Mutations in a nanobody designed against a Ferroglobus SirA family protein

The target was a SirA family protein from Ferroglobus, or possibly one domain of it: MEADKILDLSGEVCPVTAIKTRAEFNKLREGETLKVVFTSKKSAESVAAEFRKNLVKAYVDGNKYVLILKR

The starting nanobody, numbered sequentially rather than by an antibody scheme, was: QVQLVESGGGLVQAGDSLRLSCAASGLLFFMYDLGWFRQAPGREREFVASIDYNGGKKYGTDSVKGRFAISRDNAKNTMYLQMNSLKPEDTAVYYCAAGVSLDESGTADYWGQGTQVTVSS

Backbone model:
């Protein structure tokens, strides 16, 4: 799924993944989407739970976990 | 690639029980609302039951609520429908569905191909 912005967190783990996702999410304008890519399942799950209200999609792509968030 | 696969359907007699399973792959399962719908030949698709990501459950009719139980096992990426005291009117193809938003009207992101349940009198 295409998104307005992309944040690649491959190789990162919590809490860095949560910190960076919050920072990028807060930069979005209303209605903009952010694609966040993780290699850590735990990190993807934690961030997905934190952003549940803004979550559009959460899927697996090979060995990566992908969230689509919308402001 | 996201995939939902139903299993557990079959031919049974009135009064019997069946348990349907919906195995999911390719999604972060625990973040999804999940549902069961059914469609008999010549009828509109009918909402059967749903379970949200927090475990909250809804059932389509009072008859279903007293006889069917929906559940999920996030560790196995699987949703279940326990169907007890089956009646001929339960005969239908049963579909699983998943969505970040899912409702009784059929709003969902993904659908399975269905499993046949046939209940003879």
């Amino acid at each position: 799924m295409e998104a307005d912005k992309i944040l690649d967190l491959s190789g990162e783990v919590c809490p860095v993944t949560a910190i960076k996702t919050r920072a990028e999410f807060n930069k979005l304008r209303e209605g903009e989407t952010l694609k966040v890519v993780f290699t850590s399942k735990k990190s993807a799950e934690s961030v997905a739970a934190e952003f549940r209200k803004n979550l559009v999609k959460a899927y697996v792509d090979g060995n990566k976990y992908v969230l689509i968030l919308k402001r | 690639q996201v995939q939902l696969v139903e299993s557990g359907g079959g031919l049974v007699q009135a009064g019997d029980s069946l348990r349907l399973s919906c195995a999911a792959s390719g999604l972060l399962f625990f973040m999804y609302d999940l549902g069961w719908f059914r469609q008999a030949p010549g009828r509109e698709r009918e909402f059967v039951a749903s379970i949200d990501y927090n475990g909250g459950k809804k059932y389509g009719t009072d008859s279903v609520k007293g006889r069917f139980a929906i559940s999920r096992d996030n560790a196995k990426n699987t949703m279940y429908l326990q169907m007890n005291s089956l009646k001929p009117e339960d005969t239908a193809v049963y579909y699983c569905a998943a969505g970040v938003s899912l409702d009784e009207s059929g709003t969902a992101d993904y659908w399975g191909q269905g499993t046949q349940v046939t209940v003879s009198s």

All structures and outcomes described here were predicted by computation, and none was measured in an experiment.

The first design made the mutations M31W/D33L in the binder's CDR1. M31 had rested against target A48, A49, R52 and L55, and D33 had formed a salt bridge with target R52. The pair was predicted to weaken binding greatly, so the starting sequence remained the parent. The variant could not be placed reliably on the target. Crowding by tryptophan and loss of the charge pair were both plausible causes.

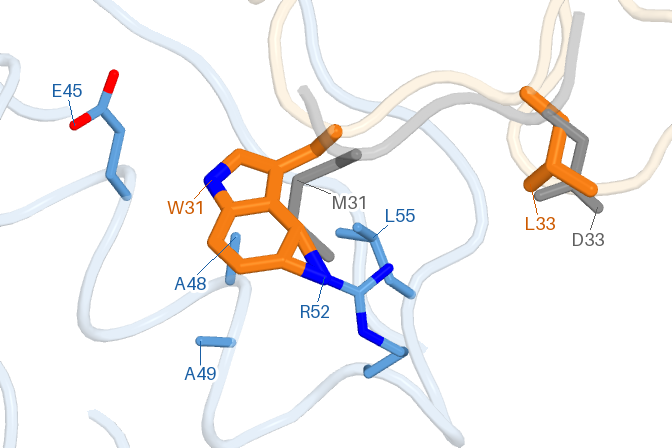
M31W/D33L near target A48, A49, R52 and L55, with old side chains in gray, new ones in orange and target residues in blue. Only one of the repeated predictions is pictured each time, with dashes for its possible hydrogen bonds; some don't hold up in repeat predictions, and the text doesn't count them.

G26L added a side chain to a CDR1 glycine whose backbone was hydrogen bonded to that of target V60. The result was a far poorer predicted binder. No dependable binding arrangement emerged, so the contacts offered no explanation, though leucine may have been hard to accommodate where the two backbones met.

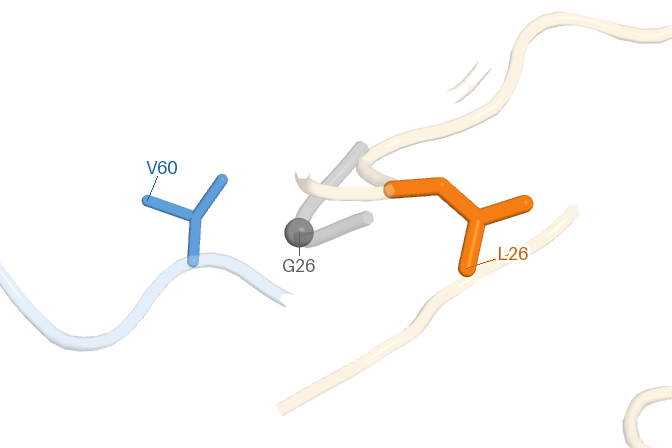
G26L beside target V60, with the variant overlaid on the parent's pose.

L27F changed the next CDR1 residue, which had only grazed target A58, Y59 and V60. This mutation was predicted to strengthen binding, and the design became the parent. F27 lay against target Y59, while binder L28 exchanged its contact with target Y65 for one with A44. The larger aromatic side chain probably reached a surface that leucine had covered poorly.

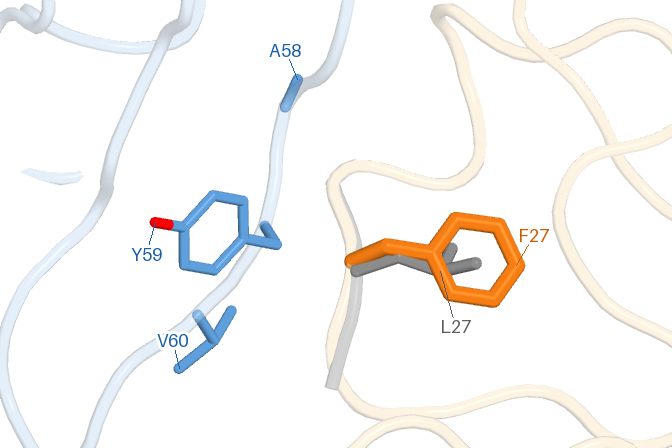
L27F with target A58, Y59 and V60.

Y32R/Y53W replaced two binder tyrosines. Y32 in CDR1 had touched target A58 and hydrogen bonded to its backbone, and Y53 in CDR2 had leaned on target R52. The combination was predicted to be severely damaging and was dropped. It gave no trustworthy complex. An arginine might have been unwelcome near target R52 and K57, both positively charged, but its effect could not be separated from that of the tryptophan.

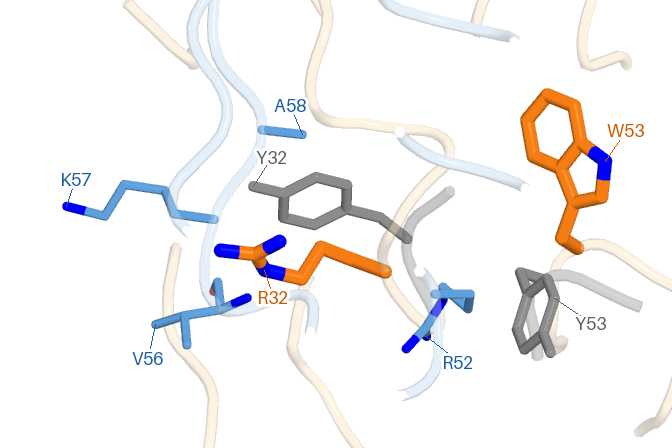
Y32R/Y53W overlaid on the parent's pose, near target R52, V56, K57 and A58.

F27L/V100I/G106D restored leucine where F27 had contacted target Y59 and altered two CDR3 positions. V100 had packed against target L55 and V56 and made a backbone hydrogen bond to R52, whereas G106 had no lasting contact. Predicted binding weakened, and the parent stayed. I100 kept the valine's contacts and D106 made no steady ones, but L27 again only brushed the target. Binder L28 moved back from target A44 to Y65, and binder M31 lost a backbone hydrogen bond to target R52. Given the earlier result for L27F alone, the reversal was the likeliest cause.

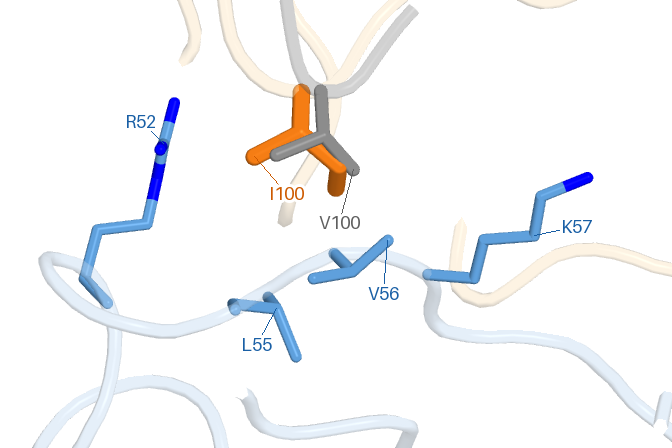
V100I among target R52, L55, V56 and K57.

Y32L, made alone, replaced the binder tyrosine that both packed against target A58 and bonded to its backbone. It was a poorer predicted binder and was not kept. L32 merely skimmed target R52. Binder F27 gained contacts with target A44, A58 and V60, but the backbone bonds from binder G26 to target V60 and from binder L28 to target A58 disappeared, as did the contact of L28 with target A44. This suggested that the tyrosine helped hold the preceding stretch of CDR1 against the target strand.

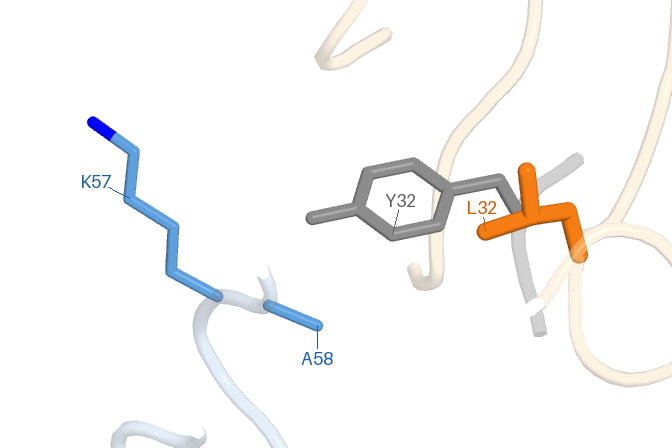
Y32L next to target K57 and A58.

L28F/V100M enlarged two hydrophobic binder residues. L28 had touched target A44 and A58 in addition to its backbone bond, and V100 had sat on target L55 and V56. The mutations were predicted to weaken binding and were set aside. F28 kept the backbone bond and spread over target A44, E45, A48, A58, Y59, Y65 and L67. M100 touched target R52, L55, V56 and K57 but no longer hydrogen bonded to R52. That lost bond, or strain from the added bulk, may have outweighed the broader packing.

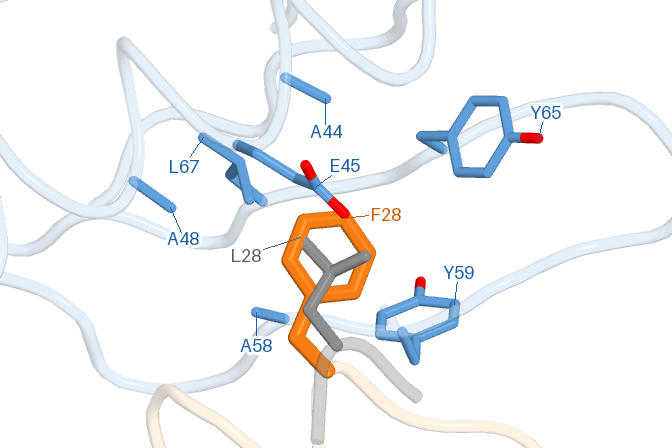
L28F amid target A44, E45, A48, A58, Y59, Y65 and L67.

Y32F/V100I removed the hydroxyl from the tyrosine bonded to target A58 and lengthened the valine lying on target L55 and V56. Predicted binding fell sharply, leaving the parent in place. No reliable pose was found. Since I100 had preserved the valine's contacts in an earlier design, suspicion fell on the missing hydroxyl, although Y32F was never tested alone.

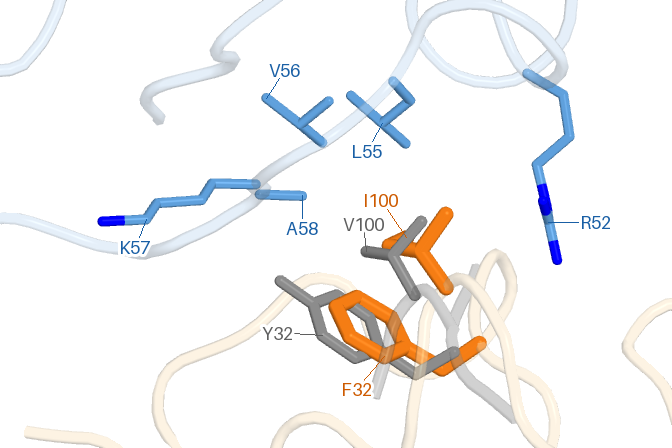
Y32F/V100I with target R52, L55, V56, K57 and A58.

L28I substituted an isomer for the leucine that contacted target A44 and paired with the backbone of A58. In this parent the mutation was predicted to be highly damaging, and it was not adopted. The complex was too uncertain to show why. Isoleucine branches closer to the backbone, which may have fitted badly with the surrounding CDR1 residues as they then stood.

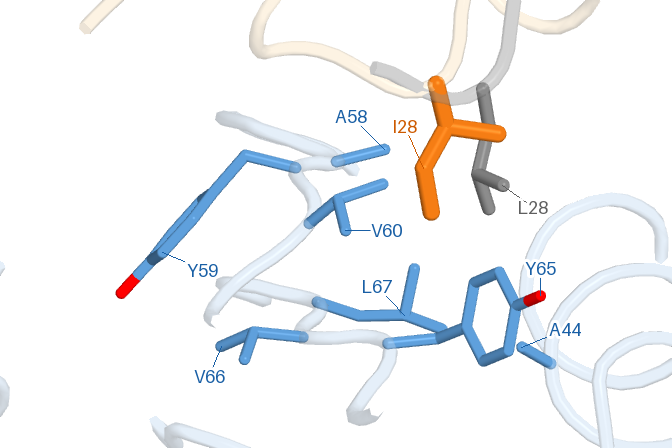
L28I near target A44, A58, Y59, Y65 and L67.

Y32S/D33F/Y53W altered the binder's hydrogen bond partner for target A58, together with the aspartate and tyrosine that engaged target R52. This design was a much poorer predicted binder and was discarded. It had no credible placement on the target. Giving up the tyrosine at 32 and the salt bridge together probably removed too much, though no single mutation could be blamed.

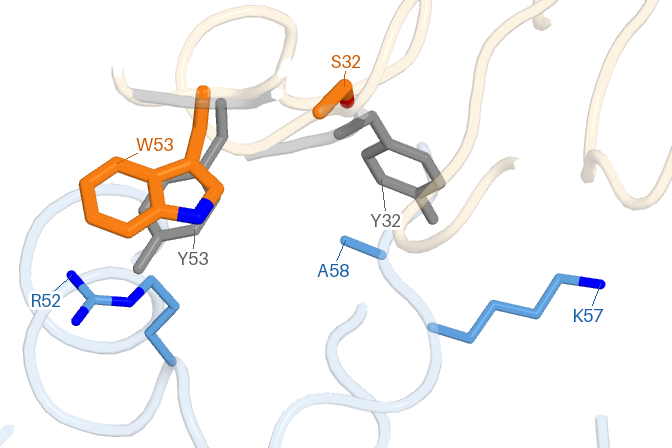
Y32S and Y53W with target R52, K57 and A58.

F30L/Y32A shrank two CDR1 aromatics, of which F30 had lain against target E45 and Y32 against target A58. Binding was predicted to weaken greatly, and the parent was retained. Again there was no dependable structure to inspect. Alanine could supply neither the tyrosine's ring nor its hydroxyl, a likely cost given the other replacements at 32, while the effect of L30 remained unknown.

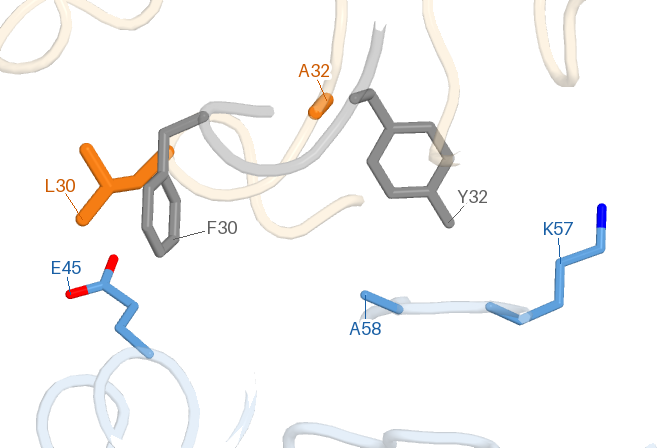
F30L/Y32A beside target E45, K57 and A58.

L28W/Y53F placed tryptophan where leucine had met target A44 and A58, and took the hydroxyl off the tyrosine resting on target R52. The pair was predicted to be very damaging and went no further. The binder's position was left unresolved. Tryptophan may have been too large beside the paired backbones, but a contribution from Y53F could not be excluded.

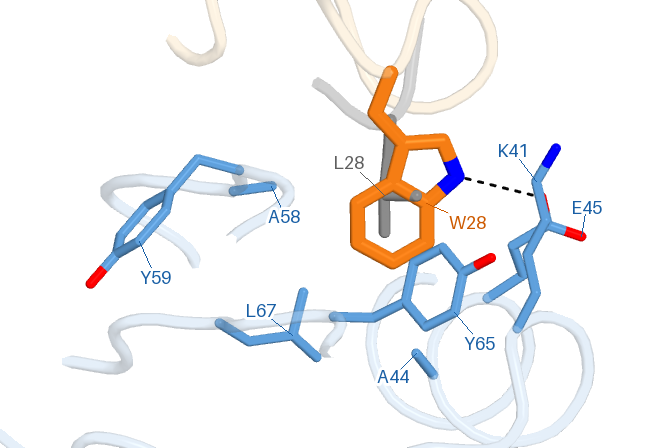
L28W among target K41, A44, E45, A58, Y59, Y65 and L67.

F30S/L34M changed the CDR1 phenylalanine that lay on target E45 and a nearby leucine with no persistent target contact. This was a far better predicted binder, and it became the parent. S30 hydrogen bonded to target E45, while M34 made no steady contact. Binder L28 gained target K41 and Y65, binder M31 stopped packing against target R52 and L55, and binder V100 lost target V56. A small hydroxyl probably suited the charged glutamate better than a nonpolar ring had, although M34 could have helped indirectly by shaping the loop.

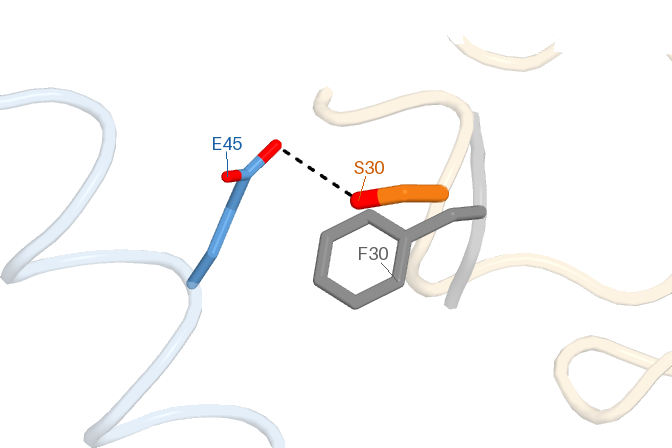
F30S with target E45.

L28I/M31L/S101R involved CDR1 and CDR3. L28 had been touching target K41, A44, A58 and Y65. M31 had contacted target A48 and A49 and made a backbone bond to R52, and S101 had no stable partner. Together the mutations were predicted to strengthen binding, and all three were carried forward. R101 hydrogen bonded to the backbone of target R52, K53 and L55, at the end of a helix, where exposed carbonyls often suit arginine. I28 packed against target A58, Y59 and Y65, and L31 against target E45, A48 and A58, with both keeping their backbone bonds. L28I had been strongly unfavorable alone, so either its new neighbors accommodated it or the other gains outweighed its cost.

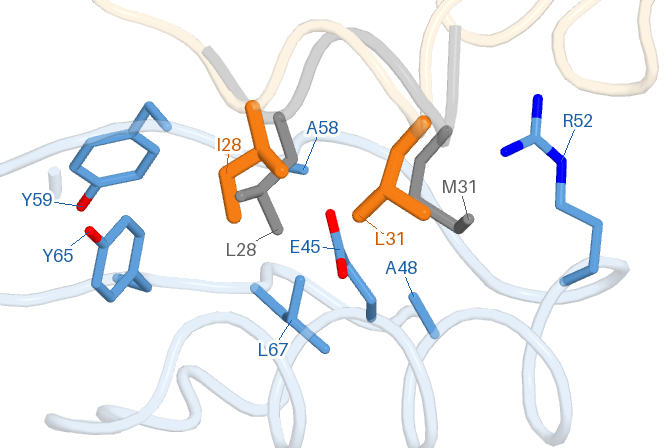
L28I and M31L near target E45, A48, R52, A58, Y59 and Y65.

D109E lengthened an acidic CDR3 residue that had made only glancing contact with target V56. The mutation was predicted to be tolerated, with binding essentially unchanged, and the parent was kept. E109 formed a salt bridge with target K57, and binder Y110 gained a hydrogen bond to the same lysine. These bonds may have done no more than repay the cost of shedding water and ordering flexible side chains.

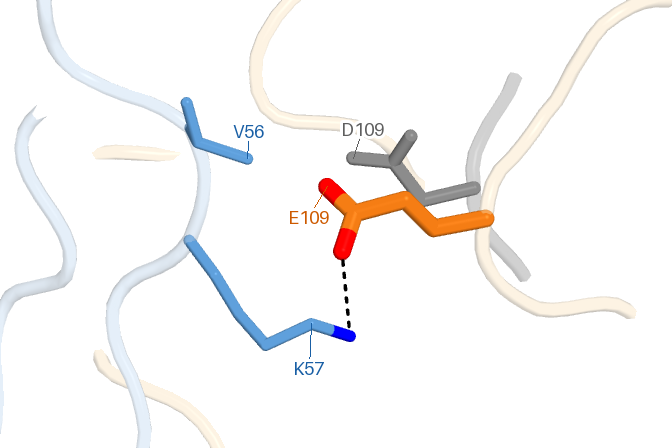
D109E beside target V56 and K57.

Y32P put proline in place of the tyrosine that still packed against target A58 and bonded to its backbone. A large loss of binding was predicted, and the mutation was rejected. The binder shifted, leaving P32 scarcely in contact with target R52 and bringing binder F29 onto target R52, L55 and A58. Binder G26 and I28 lost their backbone bonds, and I28 also left target Y59. As with leucine at 32, removing the tyrosine appeared to release CDR1 from the strand.

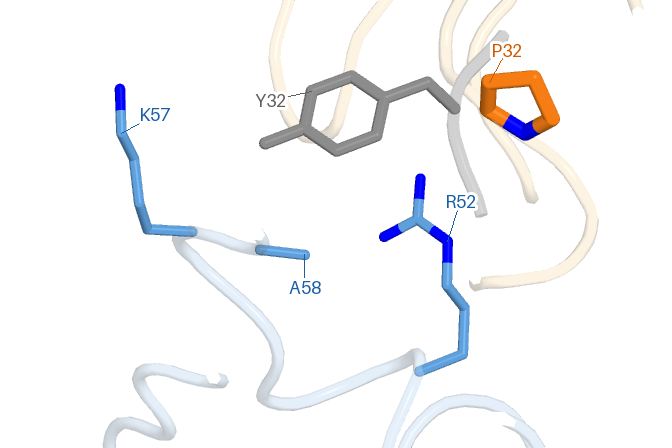
Y32P with target R52, K57 and A58.

G26D/L31Q/R101P replaced the glycine paired with target V60, the leucine lying on target E45, A48 and A58, and the arginine bonded to the end of the target helix. The design was a much poorer predicted binder than the parent. D26 kept the backbone bond to target V60, so that bond did not strictly require glycine. Q31 kept its backbone bond to target R52 but packed only against A48. P101 had no steady contact, and binder V100 lost its bond to target R52, although binder F27 regained contact with target Y59. Lost CDR3 hydrogen bonds and thinner packing at 31 probably both contributed.

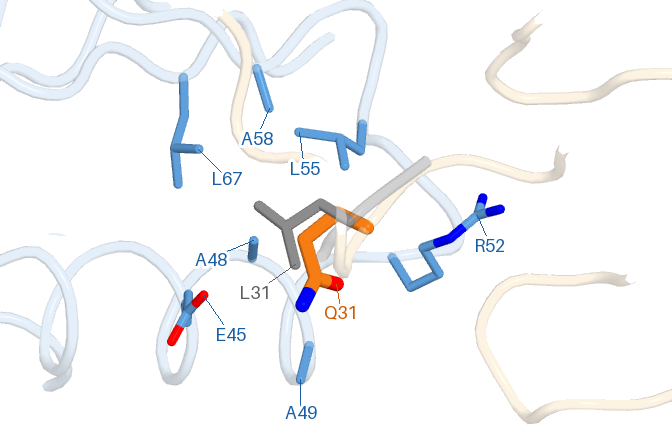
L31Q among target E45, A48, A49, R52, L55 and A58.

The best design overall carried L27F/L28I/F30S/M31L/L34M/S101R. It was a far better predicted binder than the starting nanobody, with a confidently modelled interface, and its sequence was: QVQLVESGGGLVQAGDSLRLSCAASGFIFSLYDMGWFRQAPGREREFVASIDYNGGKKYGTDSVKGRFAISRDNAKNTMYLQMNSLKPEDTAVYYCAAGVRLDESGTADYWGQGTQVTVSS

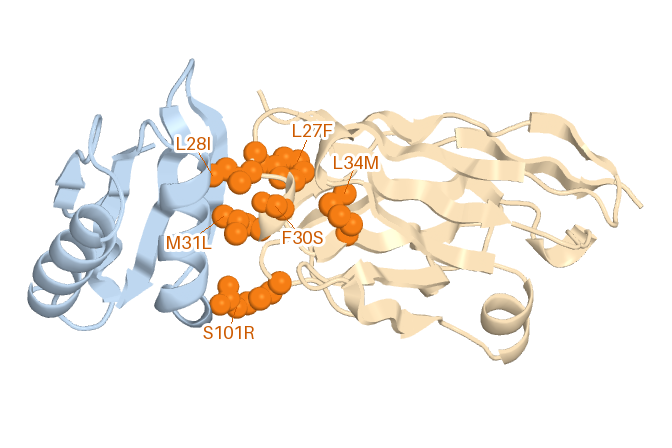
The whole final complex, with the target in pale blue, the binder in pale orange and the side chains that differ from the start as orange spheres.

The predictions favored a binder that laid CDR1 along the target strand, with backbone bonds from binder positions 26 and 28 to target V60 and A58. Tyrosine at 32 appeared to secure this arrangement, and every design that replaced it was a poorer predicted binder. Glycine was the preferred residue at 26. Positions 28 and 31 favored medium-sized nonpolar side chains, with isoleucine at 28 succeeding only alongside other changes. Phenylalanine at 27 was predicted to be advantageous over leucine, although its contact with target Y59 was not a steady feature of the final interface.

Along the target helix, the favored binder offered a small hydrogen bond donor at 30 for target E45, and aspartate at 33 and tyrosine at 53 for target R52. In CDR3, valine at 100 covered target L55 and V56, and arginine at 101 reached the backbone at the helix end. The predictions disfavored designs with aromatics at 28, tryptophan or glutamine at 31, nonpolar residues at 33 or proline at 101, though each of these was seen only in combination with other mutations. Extra contacts alone were not enough, since neither broader packing at 28 and 100 nor a salt bridge to target K57 improved predicted binding.